Designing a small binder for an AIG2-like protein

A site made largely of loops poses a mixed chemical problem: exposed backbone groups, charged side chains and hydrophobic patches lie close together, and a binder must compensate for the water it displaces from each. Here the site belongs to a bacterial gamma-glutamylcyclotransferase AIG2-like domain-containing protein, and its partner is an 83-residue minibinder. All structures and outcomes are computed predictions, with no experiment behind them.

The target, possibly one domain of the full protein: MSSAAFFYGTLMTGFDRRRRAGIEGKLRHRRRGWIRASLYDLGIYPAAIPDPDGCVWGEVYDMDDPAGVLAALDEIEGYREGHPEQSLYTRHLSPVQLETGETLDAWVYFYNAPLGGAQRVASGDYLQHVRAR

The starting binder: LMSKELFEKLEKIKEEMVEEAKKLFEKYEDFKEENGKKVKSLNIDLDENGDIVEDGEDPPDYAISIFLYKDGSIREFPPFMDT

The two are predicted to dock like this:
């Protein structure tokens, strides 16, 4: 099981969400990177969709207690293991390109419901997008 | 993590939301085309106590989303915290 997770939305540094979810003390070694995906703004949270031509910026962390952190993240994201039809987001190991030039695999939560006409975030950078709104 | 009591409160709100959508199905007009189907999302944002957030300055603590299709079917998910 990979011990790394990639966040592209409100779980990134600068949002209070991680502390409220009880996982902040278990995330270490923040690195910036990107994944092959396209990013959408759902209004109050982002949606990343796998896209071999896309670029979504975010942060990678090593997890203390990966099973426990992933269980908490699954609840946050509405992921029901073995039941993708009931999962708002699904998680997958995905290659992350670090800004240092390295590549590693990390757990990523991809949106798994209708987009409903959501605005494409062309920059692929949710934090920058939210600040500009 | 959500307590059992809070989860049950949010599930009840979702049940009411689903029943309202079923009653008012024919009055909704703003469906978007997606993957060959017409769909509309219905969403409620909630604070840490499960009370509705009407001021959108900060991200909500929890959300409930259901998706209504023009054929009357509904897809729903467990209440979640946003990403």
């Amino acid at each position: 099981m990979s011990s790394a997770a990639f966040f592209y939305g409100t779980l990134m540094t600068g949002f209070d969400r991680r502390r409220r979810a009880g996982i902040e003390g278990k995330l270490r070694h923040r690195r910036r990177g990107w994944i092959r995906a396209s990013l959408y703004d759902l209004g109050i949270y982002p949606a990343a969709i796998p896209d071999p031509d896309g670029c979504v910026w975010g942060e990678v962390y090593d997890m203390d207690d990966p099973a426990g952190v992933l269980a908490a993240l699954d609840e946050i994201e509405g992921y029901r293991e073995g039941h993708p039809e009931q999962s708002l987001y699904t998680r997958h190991l995905s290659p992350v390109q670090l800004e240092t030039g390295e590549t590693l695999d990390a757990w990523v939560y991809f949106y798994n419901a209708p987009l409903g006409g959501a605005q494409r975030v062309a920059s692929g950078d949710y934090l920058q997008h939210v600040r500009a709104r | 993590l959500m307590s059992k009591e809070l989860f049950e409160k949010l599930e009840k709100i979702k049940e009411e939301m689903v029943e309202e959508a079923k009653k008012l199905f024919e009055k909704y007009e703003d469906f978007k085309e997606e993957n060959g189907k017409k769909v509309k999302s219905l969403n409620i944002d909630l604070d840490e106590n499960g009370d509705i957030v009407e001021d959108g300055e900060d991200p909500p603590d929890y959300a409930i989303s259901i998706f209504l299709y023009k054929d009357g079917s509904i897809r729903e998910f467990p209440p979640f915290m946003d990403t």

The binder initially meets the target mainly through its strands and C-terminal loop. Binder E34, V39 and F67 gather around target P114, binder R75 and F77 address the target's E85 to L88 loop, and the tail reaches target T10, R17, Y45 and I76. Each variant is made from, and compared with, the best design so far, called the reference.

The first variant combines F to R at position 7, in the first helix, with D to I at position 82, in the tail. The predicted consequence for complex formation is a loss. In the reference, binder F7 has no steady partner and D82 hydrogen-bonds through its backbone to target R17. The variant cannot be placed reliably, so its contacts offer no explanation.

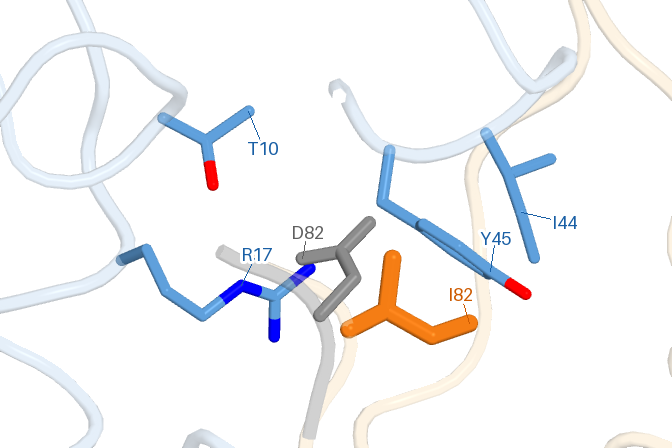
D to I at position 82, with the old side chain gray, the new one orange, and target T10, R17, I44 and Y45 blue. Dashes in these pictures mark polar contacts in a single prediction; the description keeps to bonds found in a majority of the models.

For this binder, P to D at loop position 59 together with D to I at position 82 is predicted to be about neutral for binding. Neither residue at 59 engages the target steadily, while position 82 trades its backbone bond to target R17 for hydrophobic contact with target I44. The exchange may be roughly even, and the reference stays.

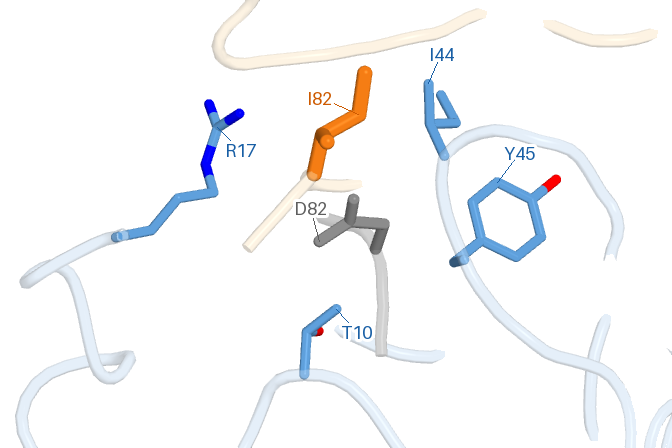
D to I at position 82, near target R17, I44 and Y45.

F to D at position 67 with R to Y at position 75, in the third and fourth strands, is modelled as strongly affinity-reducing. Binder F67 ordinarily covers target A113 and P114, and R75 hydrogen-bonds to the backbone of target E85 and N112. No dependable complex emerges. A charge on a nonpolar patch and the loss of arginine's donors are both plausible causes.

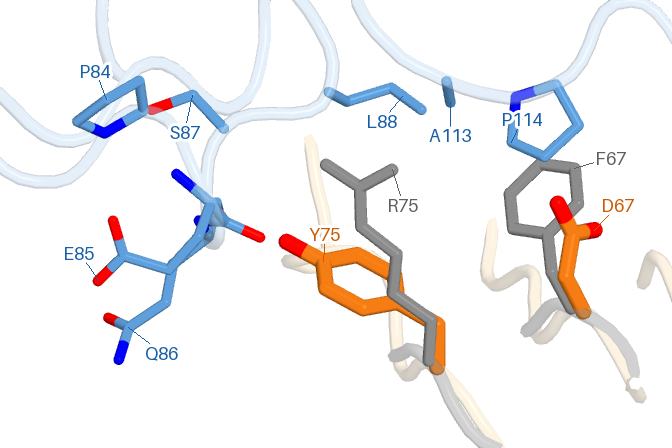
F to D at position 67 and R to Y at position 75, laid onto the earlier pose beside target E85, A113 and P114.

Two tail substitutions, P to F at position 78 and T to H at position 83, bring a large predicted loss in complex formation. In the reference, binder P78 rests against target R80 and T83 makes backbone hydrogen bonds with target T10. The variant's placement is uncertain; the larger rings may not fit where the tail lies.

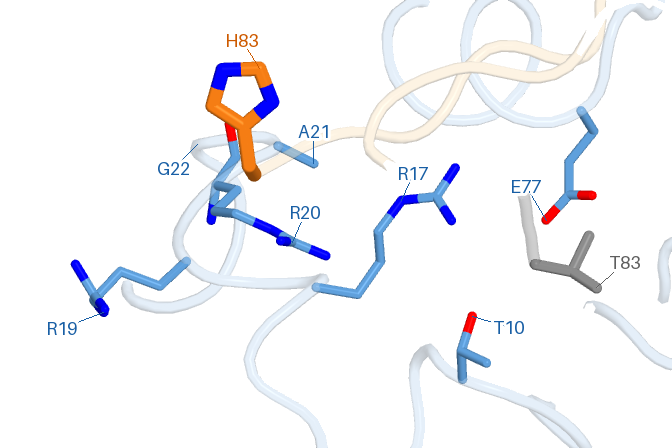
T to H at position 83, overlaid on the earlier pose near target T10, R17 and E77.

On its own, D to I at position 82 is expected to neither help nor hinder binding. The isoleucine settles against target I44 and Y45, and the backbone bond to target R17 disappears. This isolated test supports the idea of an even trade, and the starting design remains the reference.

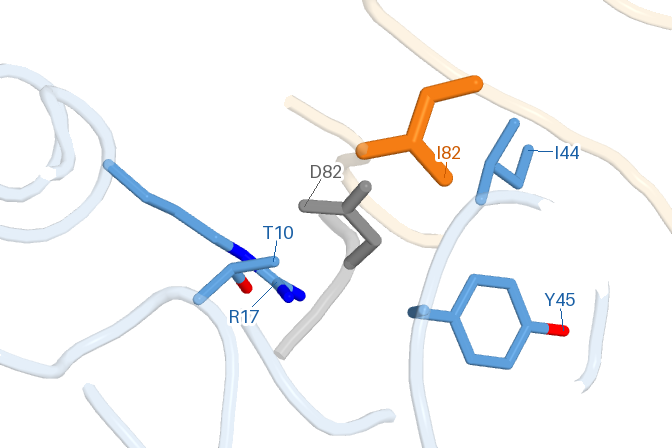
D to I at position 82, with target T10, R17, I44 and Y45.

E to A at position 34, in the first strand, with F to L at position 77, in the fourth, is computed to reduce affinity. Binder E34 lies along target P114 and L115 and hydrogen-bonds to the backbone of L115 and G116, while binder F77 touches target Q86, S87, L88 and A113. The variant has no trustworthy pose, but alanine cannot make those side-chain bonds and leucine offers less surface, so either could contribute.

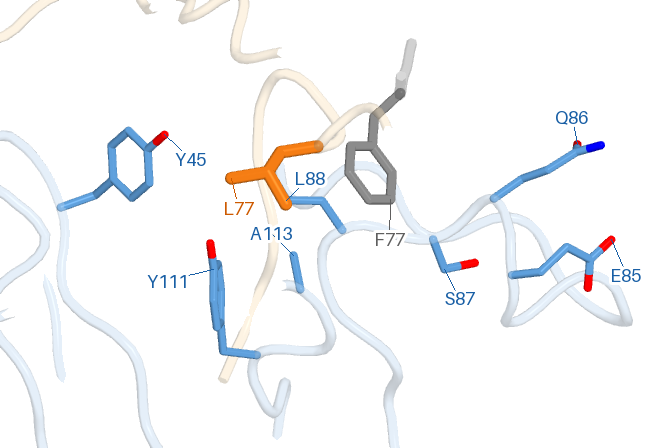
F to L at position 77, placed on the earlier pose among target Q86, S87, L88 and A113.

For N to E at position 43, in the second strand, with D to I at position 82, the predicted consequence is a gain. Binder N43 has no steady contact, whereas the longer glutamate hydrogen-bonds to target Y45. Binder I82 again meets target I44 and Y45, and the backbone of binder M2 gains a bond to target E75. Because I82 alone makes little difference, E43 probably supplies the gain, at least in its company. Both enter the reference.

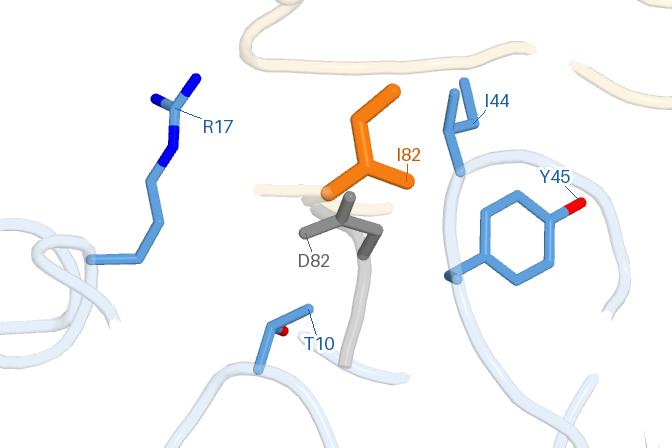
D to I at position 82, alongside target R17, I44 and Y45.

R to E at position 75 with F to Y at position 77 is predicted to hinder binding severely. Glutamate cannot donate the hydrogen bonds that binder R75 gives the backbone of target E85 and N112, and tyrosine adds a hydroxyl to the ring beside target L88 and A113. Either may be disruptive, though no reliable pose is available to check.

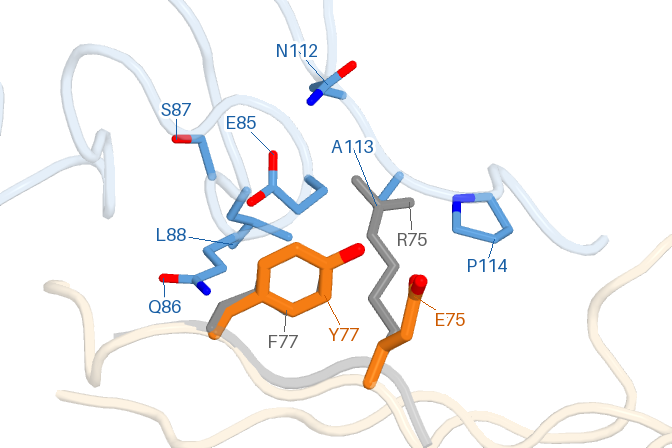
R to E at position 75 and F to Y at position 77, laid onto the earlier pose near target E85, L88 and N112.

E to D at position 34 with I to M at position 82 is affinity-reducing in the model. The shorter binder D34 keeps target P114 and the backbone bond to L115 but no longer reaches G116. Binder M82 touches target I44 without Y45. The hydrogen bonds from binder E43 to target Y45 and from binder M81 to target I76 also go, so the cost may be spread across the interface.

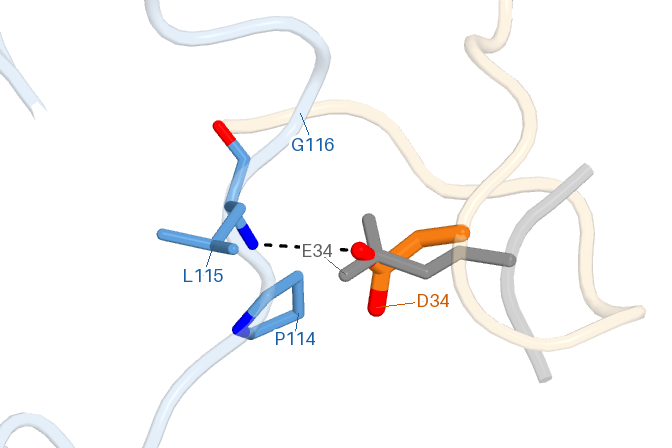
E to D at position 34, beside target P114, L115 and G116.

Combining E to N at position 43 with F to D at position 67 gives a large computed loss in complex formation. The variant, which finds no convincing placement, gives up both the glutamate that bonds to target Y45 and the ring over target A113 and P114. Since the starting design accommodates N43, and both D67 variants fare badly, suspicion falls mainly on the aspartate.

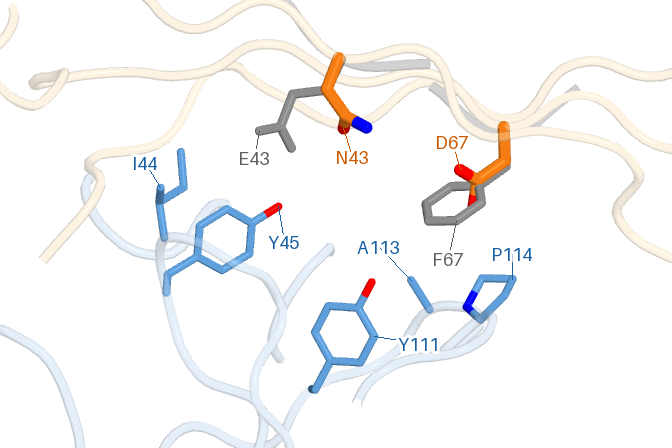
E to N at position 43 and F to D at position 67, overlaid on the earlier pose with target Y45, A113 and P114.

D to Y at position 45, in the second strand, with P to D at position 59 is predicted to help binding. Binder D45 only grazes target I44, whereas tyrosine lays a broad ring against that hydrophobic side chain. Binder E43 also sits more snugly against target Y45. Binder D59 has no steady partner, making the tyrosine the likelier contributor, although it is not tested alone. Both are carried forward.

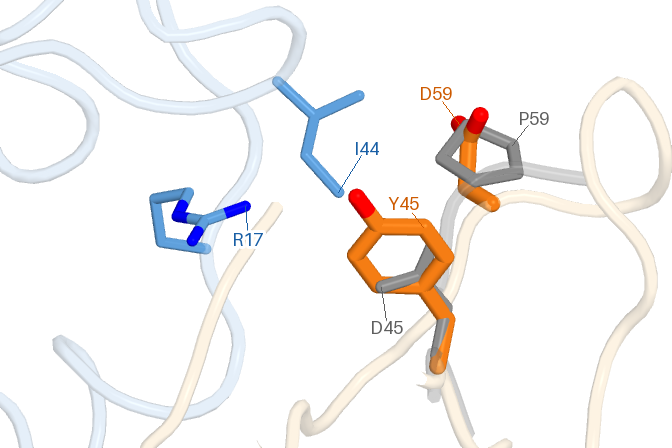
D to Y at position 45 and P to D at position 59, with target R17 and I44.

E to Y at position 76, in the fourth strand, with F to Y at position 80, in the tail, is expected to reduce affinity sharply. In the reference, binder E76 merely brushes target E85 and Q86, while F80 nestles against target Y45 and L88. Added bulk or an awkwardly placed hydroxyl could be responsible, but the modelled complex is too uncertain to tell.

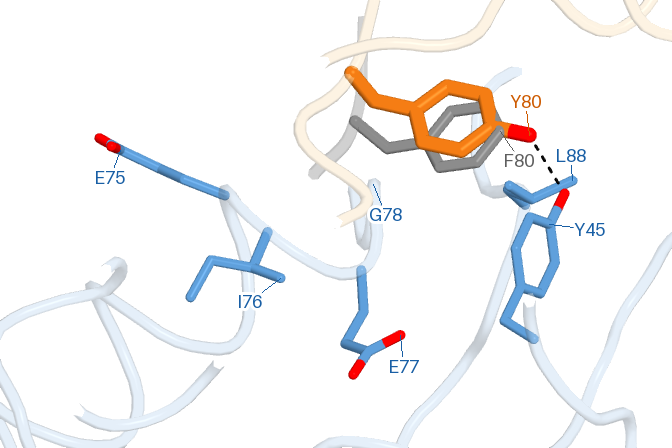
F to Y at position 80, among target Y45, I76 and L88.

F to R at position 7 with G to P at loop position 56 yields a predicted gain in complex formation. Neither old residue has a steady contact. Now binder R7 forms a salt bridge with target E75, P56 leans on target I44, and binder D59 pairs with target R18, though binder F77 slips off target A113. Both substitutions are kept. R7 also appears in the unfavorable first variant, so its value may depend on context, or the proline may carry this gain.

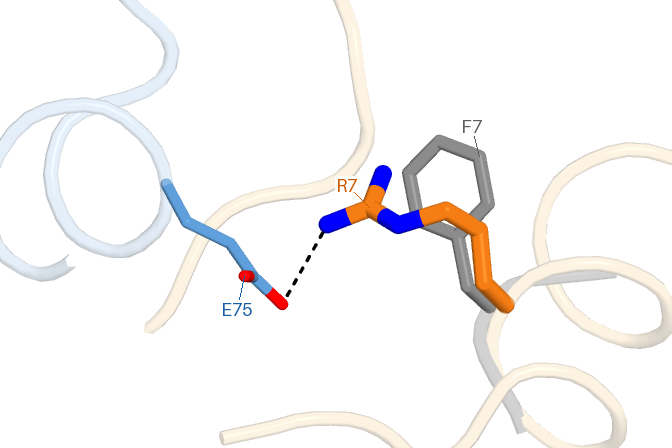
F to R at position 7, facing target E75.

M to L at position 2, near the N terminus, with T to Q at position 83 greatly hinders predicted binding. Position 2 loses its backbone bond to target E75, and close contact fades between binder L1 and target A72 and between binder R7 and target E75. Binder T83 only skims the target in this reference, while Q83 reaches target T10 and I76. The loosened N-terminal end may outweigh those additions.

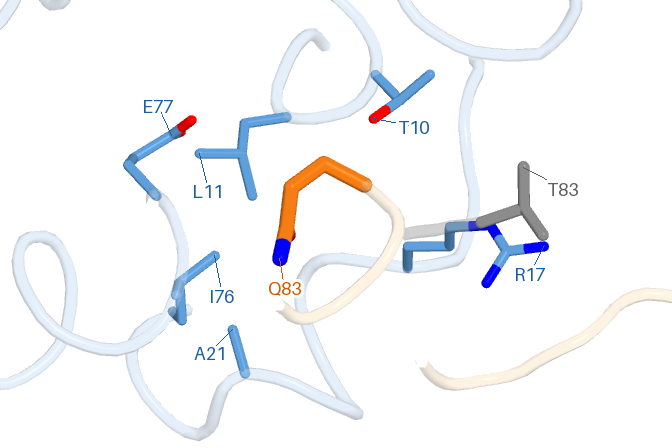
T to Q at position 83, with the old binder laid onto the new pose near target T10, I76 and E77.

D to W at position 61, in the third strand, with P to T at position 78 is modelled as roughly affinity-neutral. Position 61 exchanges a salt bridge to target R18 for contact along target R20. Binder T78 keeps target R80, adds G78 and hydrogen-bonds to the backbone of Q86, while binder D59 moves from target R18 to R17 and R20. New contacts need not mean a better design, and neither substitution is retained.

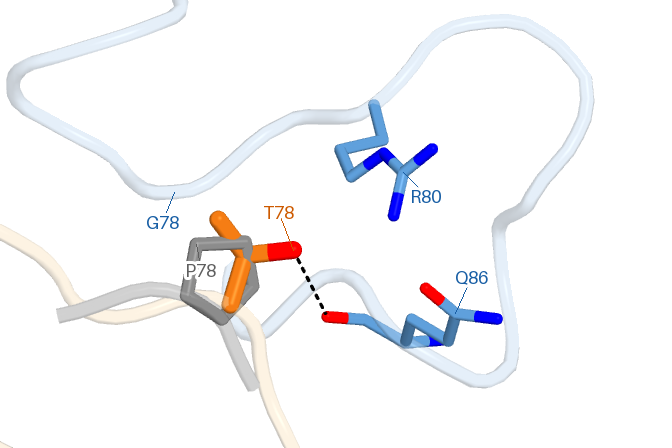
P to T at position 78, with target G78, R80 and Q86.

With E to D at position 34 and F to Y at position 80, the predicted consequence for the complex is a loss. Binder D34 again falls short of target G116. Binder Y80 keeps the ring contacts with target Y45 and L88 and hydrogen-bonds to the former, but binder E43 loses its hold on that same tyrosine. The new hydroxyl may simply displace an existing partner.

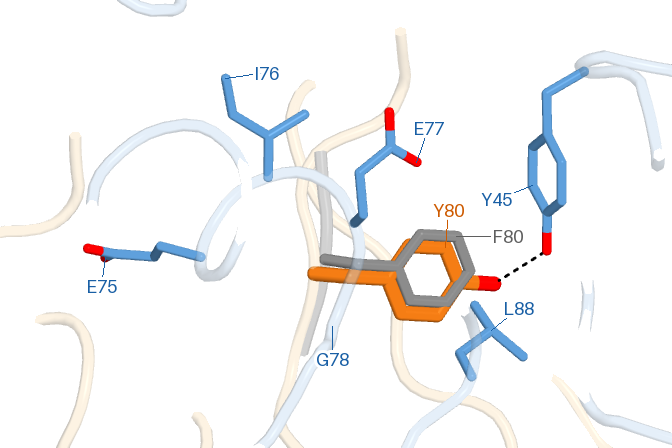
F to Y at position 80, near target Y45, G78 and L88.

E to S at loop position 57 with Y to L at position 69, in the third strand, is computed to hinder binding greatly. The old residues make only glancing contact with target I44 and P114, respectively, and the new ones make nothing steady. Binder M2, E43 and D59 each lose an interaction elsewhere. The direct contacts do not explain so large a drop; an effect on the binder's own shape is possible.

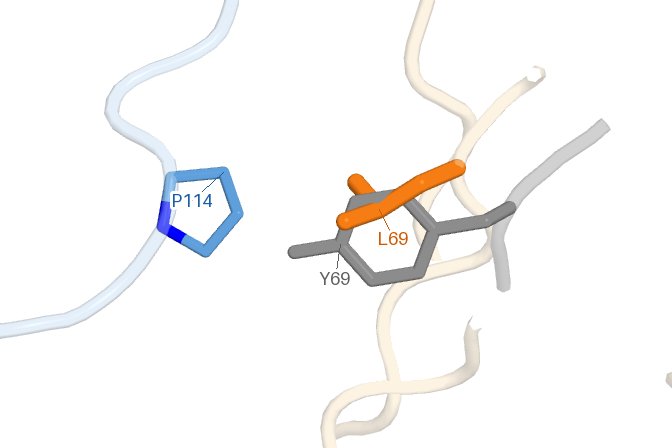
Y to L at position 69, beside target P114.

M to Q at position 2, made alone, is predicted to be affinity-enhancing and joins the reference. The backbone bond to target E75 is lost, and glutamine finds no steady partner. Elsewhere, binder D59 and D61 release target R18, D59 pairs with target R17 and R20, and the backbone of binder P60 bonds to target R17. The benefit appears indirect, since local contacts do not account for it.

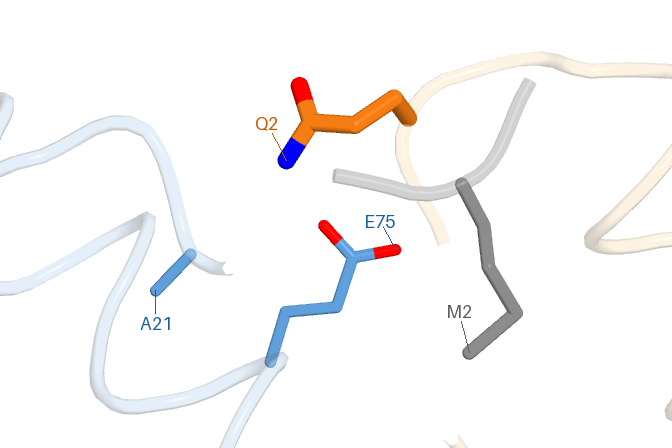
M to Q at position 2, with target A21 and E75.

Y to M at position 45 produces a predicted loss in complex formation. Methionine still touches target I44, but binder P56 and P60 come away from it, and binder E43 fits less closely against target Y45. This single substitution suggests that the rigid ring organizes its neighbors in a way a flexible chain does not. The tyrosine stays.

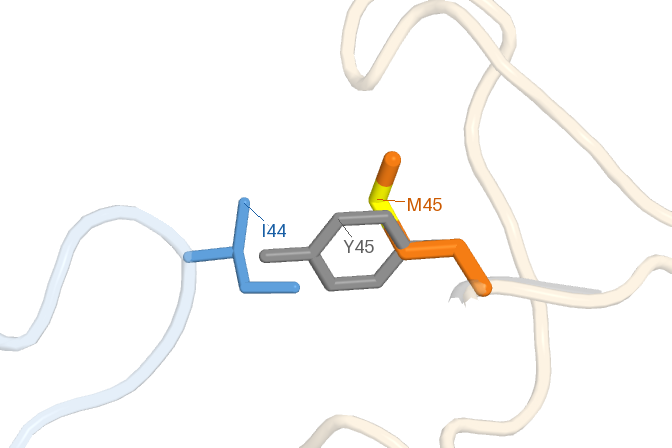
Y to M at binder position 45, against target I44.

The best design overall ranks far above the start and has a confidently predicted interface. It carries Q2, R7, E43, Y45, P56, D59 and I82 in place of the original binder residues.

Its sequence: LQSKELREKLEKIKEEMVEEAKKLFEKYEDFKEENGKKVKSLEIYLDENGDIVEDPEDDPDYAISIFLYKDGSIREFPPFMIT

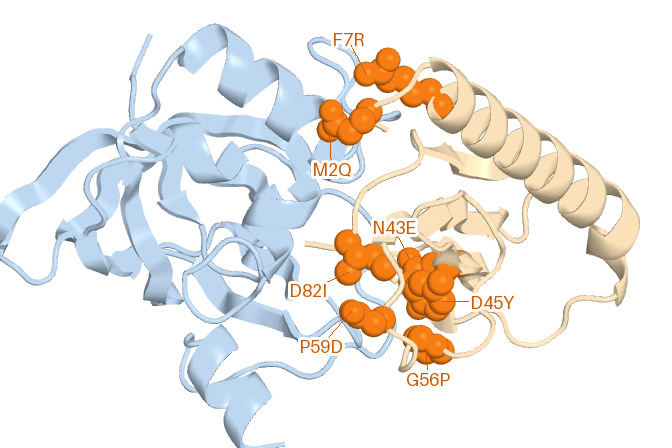
The whole final complex, with the target pale blue, the binder pale orange and side chains that differ from the start as orange spheres.

The predictions favor a binder that surrounds target I44 and Y45. That means an aromatic ring at binder position 45, supported by prolines at 56 and 60 and isoleucine at 82, with a glutamate at 43 long enough to hydrogen-bond to the target's tyrosine. Around this patch, the best model matches charges, with binder R7 opposite target E75 and binder aspartates at 59 and 61 facing the target's R17 and R20 region, although 61 appears replaceable. Glutamine is preferred to methionine at binder position 2, for unclear reasons.

Along the target's loops, the predictions favor keeping binder phenylalanines at 67, 77 and 80, and long polar side chains that reach exposed backbone, namely glutamate at 34 and arginine at 75. The tail adds backbone pairing through binder M81 and T83. Changes to avoid include shortening 34, placing an acid at 67, replacing the arginine at 75, adding hydroxyls at 77 or 80, enlarging 83, and trimming 57 and 69 together. These cautions come from paired substitutions, so they mark likely sensitivities without fixing the blame on any one residue.